# Mutating a minibinder against a DUF943 protein

The surface this binder covers is a stretch of beta strands and adjoining loops, with a mix of hydrophobic, polar and charged side chains. It belongs to a DUF943 domain-containing protein from Enterobacterales, and the binder is a helical miniprotein of 85 residues.

Target: MNNRLIVSIIAVASCGYLLWQYFTPAEIVAVHDEDTILVRNFPYFKNRQIAWWENNKDMIQREYGIPHKIEDNYYTVIIMDFGKGYRIDRGTDEDSDLLCFDKIPAEARCIEKKPRLWIMSSQNTGLFYR

Starting binder: SLQELIEELEELLRNAKKAQTREERRENRKAIDYVLYEIAPYLNDEQEEKLMELDGELKIPSKSSSKRGREEEIELIKEMLQIAR

Folding the sequences together gives this model.
Amino acid sequence: MNNRLIVSIIAVASCGYLLWQYFTPAEIVAVHDEDTILVRNFPYFKNRQIAWWENNKDMIQREYGIPHKIEDNYYTVIIMDFGKGYRIDRGTDEDSDLLCFDKIPAEARCIEKKPRLWIMSSQNTGLFYR
Amino acid sequence: SLQELIEELEELLRNAKKAQTREERRENRKAIDYVLYEIAPYLNDEQEEKLMELDGELKIPSKSSSKRGREEEIELIKEMLQIAR
Repeated sequence: MNNRLIVSIIAVASCGYLLWQYFTPAEIVAVHDEDTILVRNFPYFKNRQIAWWENNKDMIQREYGIPHKIEDNYYTVIIMDFGKGYRIDRGTDEDSDLLCFDKIPAEARCIEKKPRLWIMSSQNTGLFYR
Repeated sequence: SLQELIEELEELLRNAKKAQTREERRENRKAIDYVLYEIAPYLNDEQEEKLMELDGELKIPSKSSSKRGREEEIELIKEMLQIAR
């Protein structure tokens, strides 16, 4: 009994941990410009990226108002990797490809260009991903 | 009419060429979205899908501070015009 109970507790805890790990989604770091989502730990494979969006899109709409839809189904959203985070545009050739968010009230307001997923919808095409 | 919408998109191309700040470029991109939405009923499904892909790609260079980003933005809008014309 005591040994079997201990083994069962460990097995349940291990399964709970694995399920928690499996369902731990990519982290949303910030949303900018009504159309851009910065993420950490975004899945590498496209099908998992799309699954993440489909599982989270209702929460994203409630929390951030994304997508900003022109009409019922017309919108575009881009998910960008946050990477090393916000940095300062130093004006060098190395910084020429930075993407900057001018509404951030700080000098460190640019990121490296790392797009991961485009979510696109229109009435005629329906929802599609790139 | 489609011709009026094409003329609006041509004006937005001119605005992209003369914009001086990233905020001006982002506002111009939002205007492009509205014009593309109105052009869409005139397009077949393949044309509209390509137009949406270009609109999505435009989000990246519209946020860039670089001359290359500005040139890429301008080229994307030119491609949109080629589809609509």

Every structure and every shift in binding described here is a computational prediction, untested by experiment. Each round mutates the template, the best binder so far, and is judged against it.

## Round 1: leucine 36 to phenylalanine, lysine 63 to alanine

This pair is predicted to bind far worse and is dropped. In the template, Leu36 on helix 2 grazes target Tyr74, and Lys63 on helix 3 grazes target Leu98, Leu99 and Cys100. The mutant cannot be placed reliably, which such light contacts do not explain.

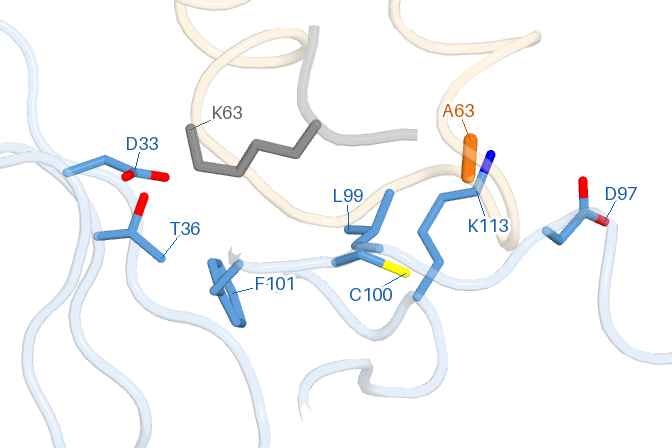
Lysine 63 to alanine, overlaid on the template's pose near target Leu99 and Cys100, with the old side chain gray, the new orange and target residues blue. Here and below, any dashes link polar atoms that lie close in one sampled model; the text goes by what most predictions agree on, which may be fewer bonds.

## Round 2: leucine 36 to valine, lysine 59 to tyrosine

The double mutant ranks far lower. Lys59 on helix 3 forms a salt bridge with target Asp35, whereas uncharged tyrosine offers it only a hydrogen bond. Val36 makes no lasting contact, and the binder shifts. The lost charge pair may matter, but neither mutation is tested alone.

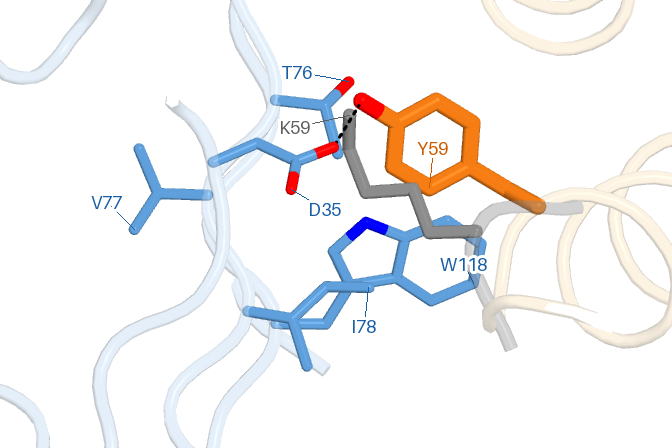
Lysine 59 to tyrosine beside target Asp35, Thr76, Ile78 and Trp118.

## Round 3: glutamate 48 to threonine

Threonine is predicted to bind better and enters the template. Glu48 on helix 3 hydrogen-bonds to target Ser122 and Asn124. Thr48 keeps only the Asn124 bond but still rests against target Asn124 and Thr125, and binder Asp45 now meets Thr125 too. The shorter side chain may let the helix settle closer.

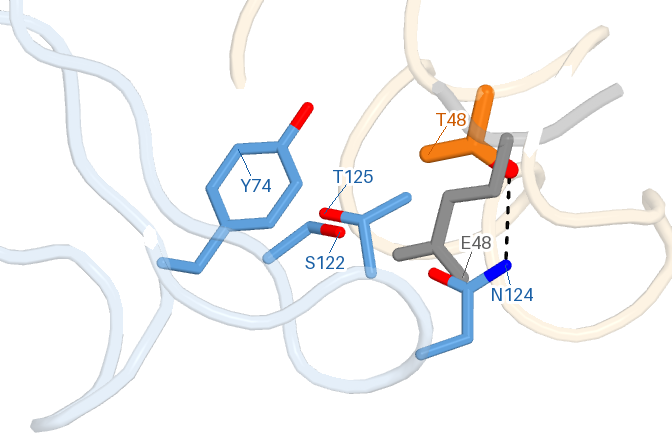
Glutamate 48 to threonine beside target Ser122, Asn124 and Thr125.

## Round 4: glutamate 53 to glutamine

The result is a predicted loss. Both side chains reach from helix 3 to target Met120 and Arg130, but only glutamate forms a salt bridge with the arginine. Binder Glu49 also loses its bridge there. Since the two residues are similar in shape, charge is the likely cause.

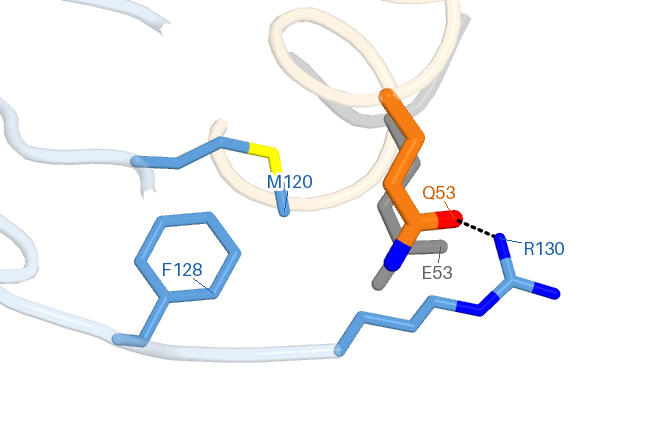
Glutamate 53 to glutamine with target Met120, Phe128 and Arg130.

## Round 5: glycine 56 to arginine

Arginine is predicted to be very harmful. Gly56 on helix 3 skims target Thr76, Ile78 and Trp118. Arg56 lies against target Trp118 and Arg130, the binder moves, and its Arg22 loses a salt bridge to target Asp102. There is probably little room here for a long, positive side chain.

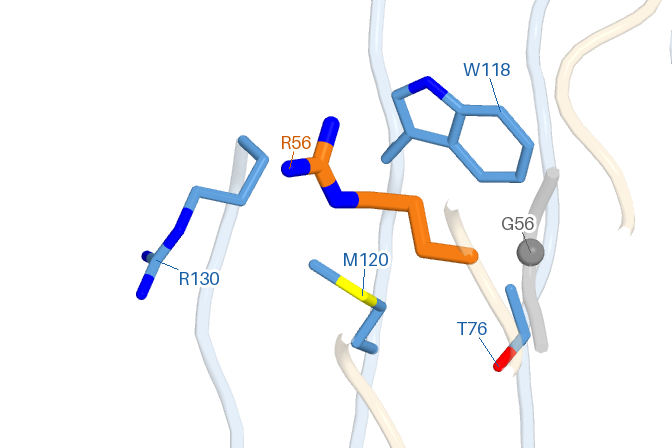
Glycine 56 to arginine near target Trp118, Met120 and Arg130.

## Round 6: threonine 48 to aspartate, methionine 52 to leucine

Together these rank far below the template. Met52 on helix 3 nestles among target Tyr74, Met120, Ser121, Ser122 and Phe128, while Thr48 bonds to target Asn124. Both replacements leave those partners for target Arg130. Asp48 gains a salt bridge there, which apparently cannot make up for what is lost.

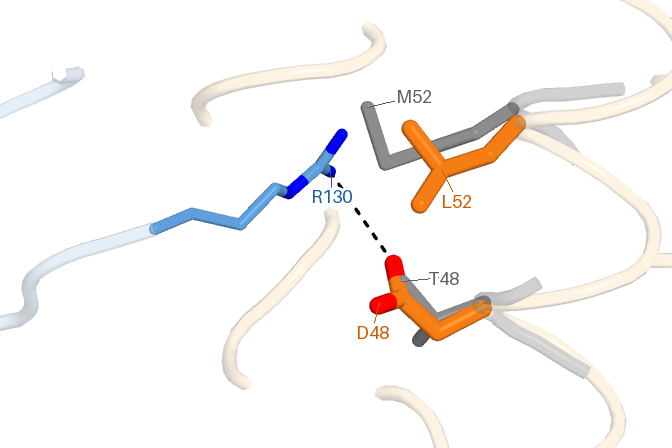
Threonine 48 to aspartate and methionine 52 to leucine by target Arg130, with the old binder overlaid on the new pose.

## Round 7: aspartate 33 to tyrosine

A large predicted loss follows. The binder's Asp33, on helix 2, rests against target Ile70, and with tyrosine no dependable binding arrangement emerges. The ring may be too bulky, though there are no new contacts to confirm this.

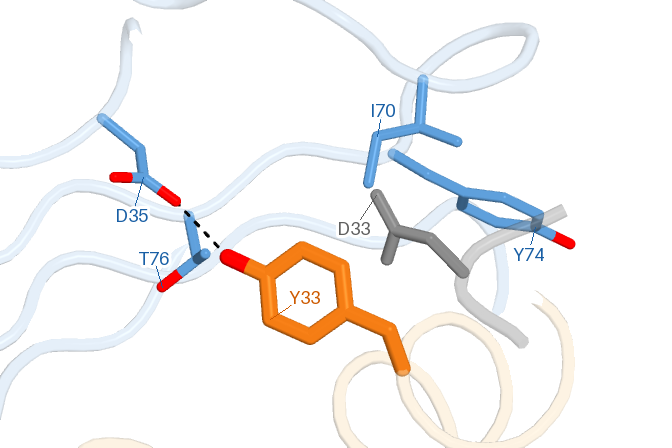
Binder aspartate 33 to tyrosine near target Asp35, Ile70, Tyr74 and Thr76.

## Round 8: aspartate 45 to proline

Proline is predicted to be helpful and is carried forward. Asp45 leans on target Thr125, whereas Pro45 only brushes Asn124 and Thr125, so contacts do not account for the gain. The position begins helix 3, where proline's rigid ring may steady the backbone.

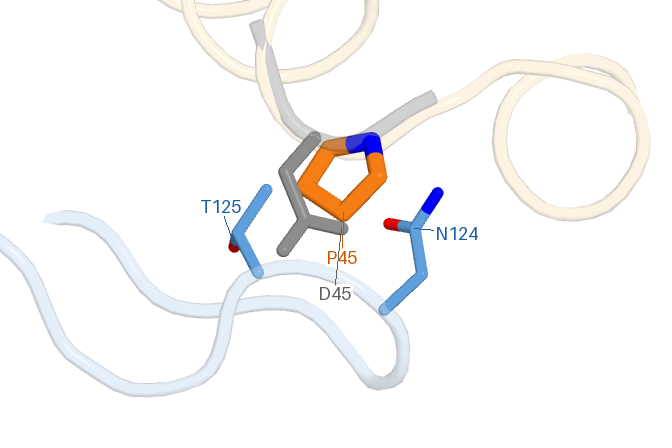
Aspartate 45 to proline beside target Asn124 and Thr125.

## Round 9: aspartate 33 to glycine, glutamate 49 to leucine

This variant is predicted to bind much worse. On helix 3, Leu49 keeps glutamate's contact with target Phe128 but loses Thr125 and the Arg130 salt bridge. Binder position 33 makes only faint contact before and after, though flexible glycine could weaken helix 2. Either mutation may be responsible.

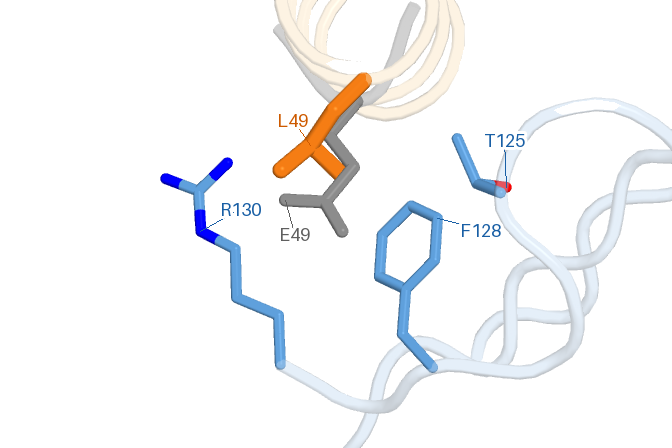
Glutamate 49 to leucine with target Thr125, Phe128 and Arg130.

## Round 10: glutamate 57 to alanine

The alanine mutant ranks far lower. Glu57 on helix 3 lies against target Trp118, and without it the binder's placement becomes uncertain. Glutamate's carbon stem can cover an aromatic ring, and alanine may be too short to do so.

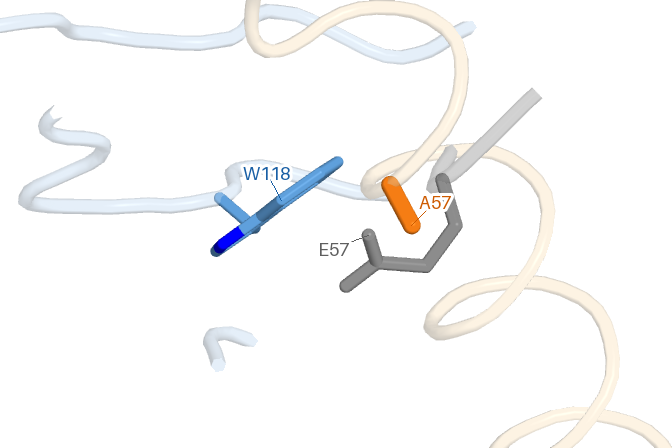
Glutamate 57 to alanine, overlaid on the template's pose beside target Trp118.

## Round 11: methionine 52 to threonine

Here threonine brings a large predicted loss. Of methionine's target partners, Thr52 retains only Met120, giving up Tyr74, Ser121, Ser122 and Phe128 as the binder shifts. A short, polar side chain seems unable to fill this largely hydrophobic patch.

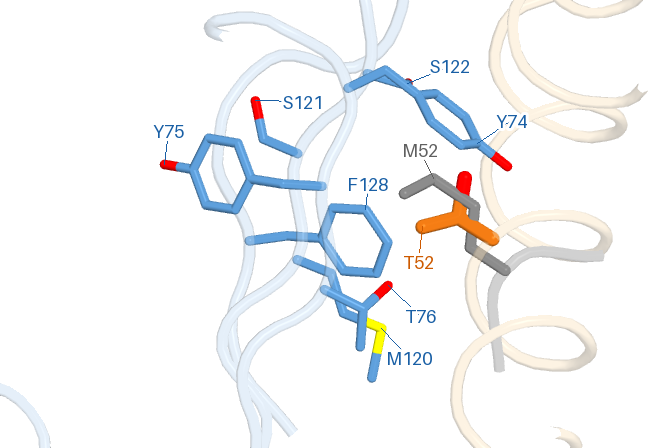
Methionine 52 to threonine among target Tyr74, Met120 and Phe128.

## Round 12: threonine 48 to alanine

This mutation is predicted to be strongly harmful. Alanine has no hydroxyl to bond with target Asn124, and the binder adopts a different pose in which Ala48 merely grazes target Phe128. The Asn124 bond looks like an anchor, since glutamate and threonine make it while the aspartate and alanine variants do not.

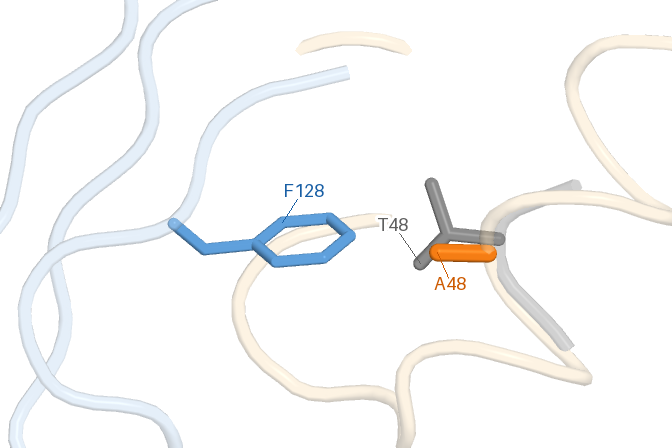
Threonine 48 to alanine near target Phe128, with the old binder overlaid on the new pose.

## Round 13: leucine 36 to alanine, proline 61 to glutamate

The pair yields a predicted gain, and both mutations join the template. Pro61 on helix 3 only skims target Leu98, Leu99 and Lys113, whereas Glu61 forms a salt bridge with Lys113. Ala36, like leucine, hardly meets target Tyr74. Elsewhere, binder Arg29 gains a bridge to target Asp35, and binder Arg26 loses one to target Asp102. The Lys113 pairing is a plausible contributor, but the two mutations' effects cannot be separated.

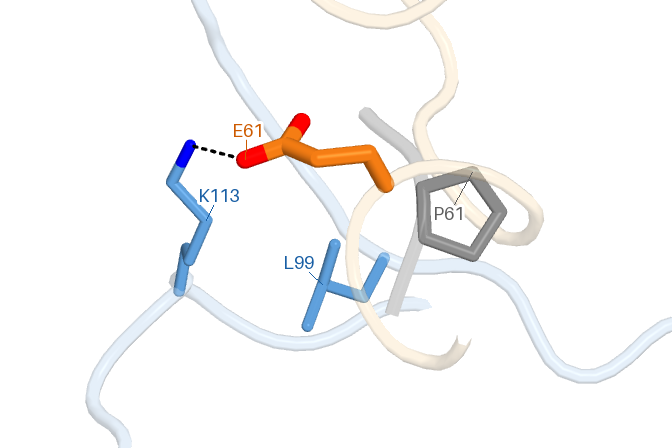
Proline 61 to glutamate beside target Leu99 and Lys113.

## Round 14: tyrosine 34 to histidine, tyrosine 37 to alanine

These mutations are predicted to be harmless but no better, so the template stands. On helix 2, His34 preserves the contact with target Ile70. Ala37 still meets target Ile70 and Tyr74 but loses tyrosine's hydrogen bonds to Glu71 and Asp72. Those bonds may add little, perhaps because water can replace them.

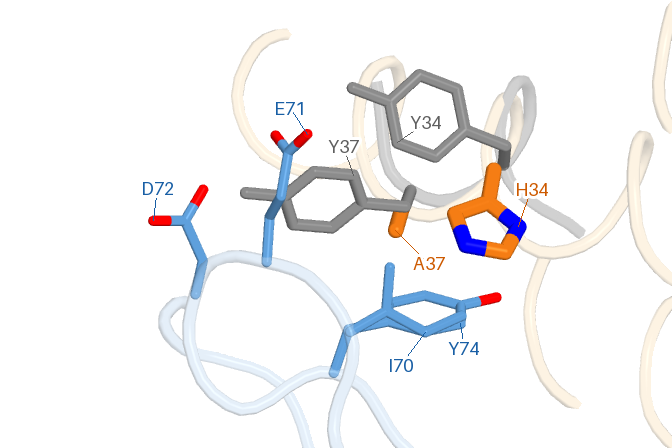
Tyrosine 34 to histidine and tyrosine 37 to alanine along target Ile70, Glu71, Asp72 and Tyr74.

## Round 15: isoleucine 60 to phenylalanine

Phenylalanine is predicted to bind worse. Ile60 on helix 3 sits among target Ile78, Met80, Leu99, Lys113, Pro115 and Trp118. The ring keeps all but Ile78, while neighboring binder Lys59 loses its own Ile78 contact and its bridge to target Asp35. Both residues are hydrophobic, so shape probably makes the difference.

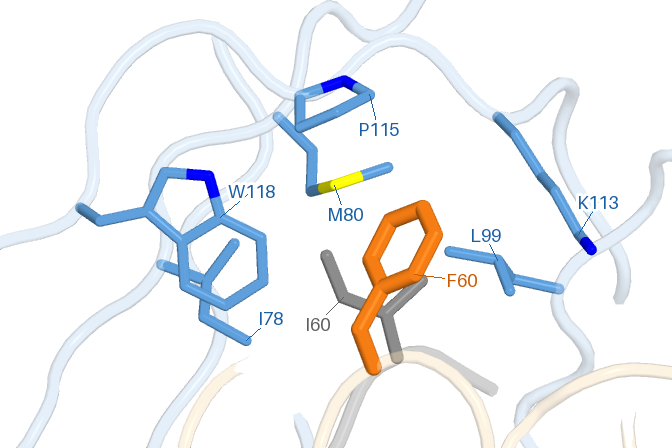
Isoleucine 60 to phenylalanine among target Ile78, Met80, Leu99 and Trp118.

## Round 16: glutamate 49 to arginine, methionine 52 to leucine

The combination ranks about level with the template and is not kept. Leu52 loses the target serines but holds Tyr74, Met120 and Phe128. Arg49 keeps only target Phe128, and binder Glu57 takes over the Arg130 salt bridge from positions 49 and 53. Leucine can thus serve in this setting, which casts suspicion on Asp48 in round 6.

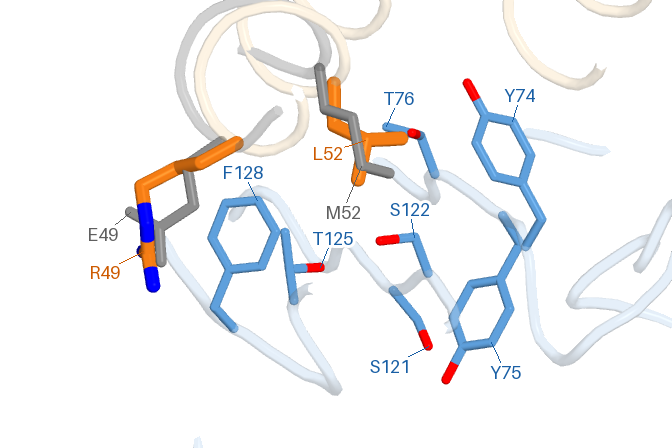
Glutamate 49 to arginine and methionine 52 to leucine near target Tyr74, Thr125 and Phe128.

## Round 17: leucine 43 to alanine, asparagine 44 to leucine

Predicted binding is essentially unchanged, and the template stays. In the binder loop before helix 3, position 43 hydrogen-bonds to target Asn124 through its backbone, as alanine also can. Position 44 only brushes Asn124 with either side chain.

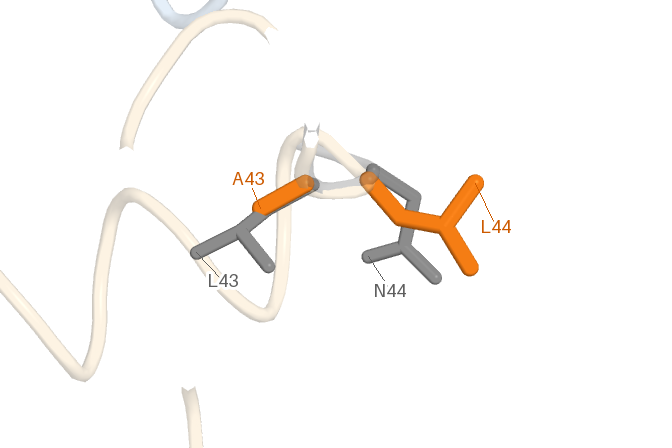
Leucine 43 to alanine and asparagine 44 to leucine, with no target residue close enough to draw.

## The final design

The best design is the template from round 13, which is predicted to bind far better than the start. It carries leucine 36 to alanine, aspartate 45 to proline, glutamate 48 to threonine and proline 61 to glutamate.

Final binder: SLQELIEELEELLRNAKKAQTREERRENRKAIDYVAYEIAPYLNPEQTEKLMELDGELKIESKSSSKRGREEEIELIKEMLQIAR

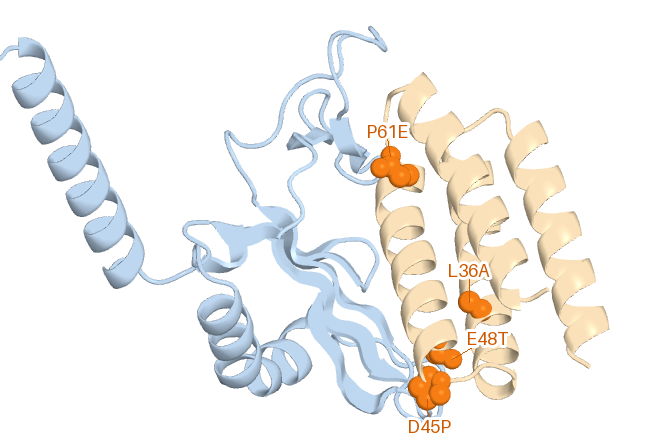
The final complex, with the target pale blue, the binder pale orange and the mutated side chains as orange spheres.

## What this target wants

The predictions favor an interface carried mainly by helix 3, with two well-fitted hydrophobic side chains. Methionine at 52, or possibly leucine, covers target Tyr74, Met120 and Phe128, and isoleucine at 60 suits the patch around target Ile78 and Trp118. They also favor proline at 45, threonine at 48 bonding to target Asn124, and glutamates at 53 and 57 facing target Arg130 and Trp118. Lys59 and Glu61 complement target Asp35 and Lys113, although that evidence comes from paired mutations.

Binder positions 34, 37, 43 and 44 appear more forgiving. The predictions argue against tyrosine at 33, arginine in place of Gly56, phenylalanine at 60, removing the charge at 53, a short polar residue at 52, and trimming 48 or 57 to alanine.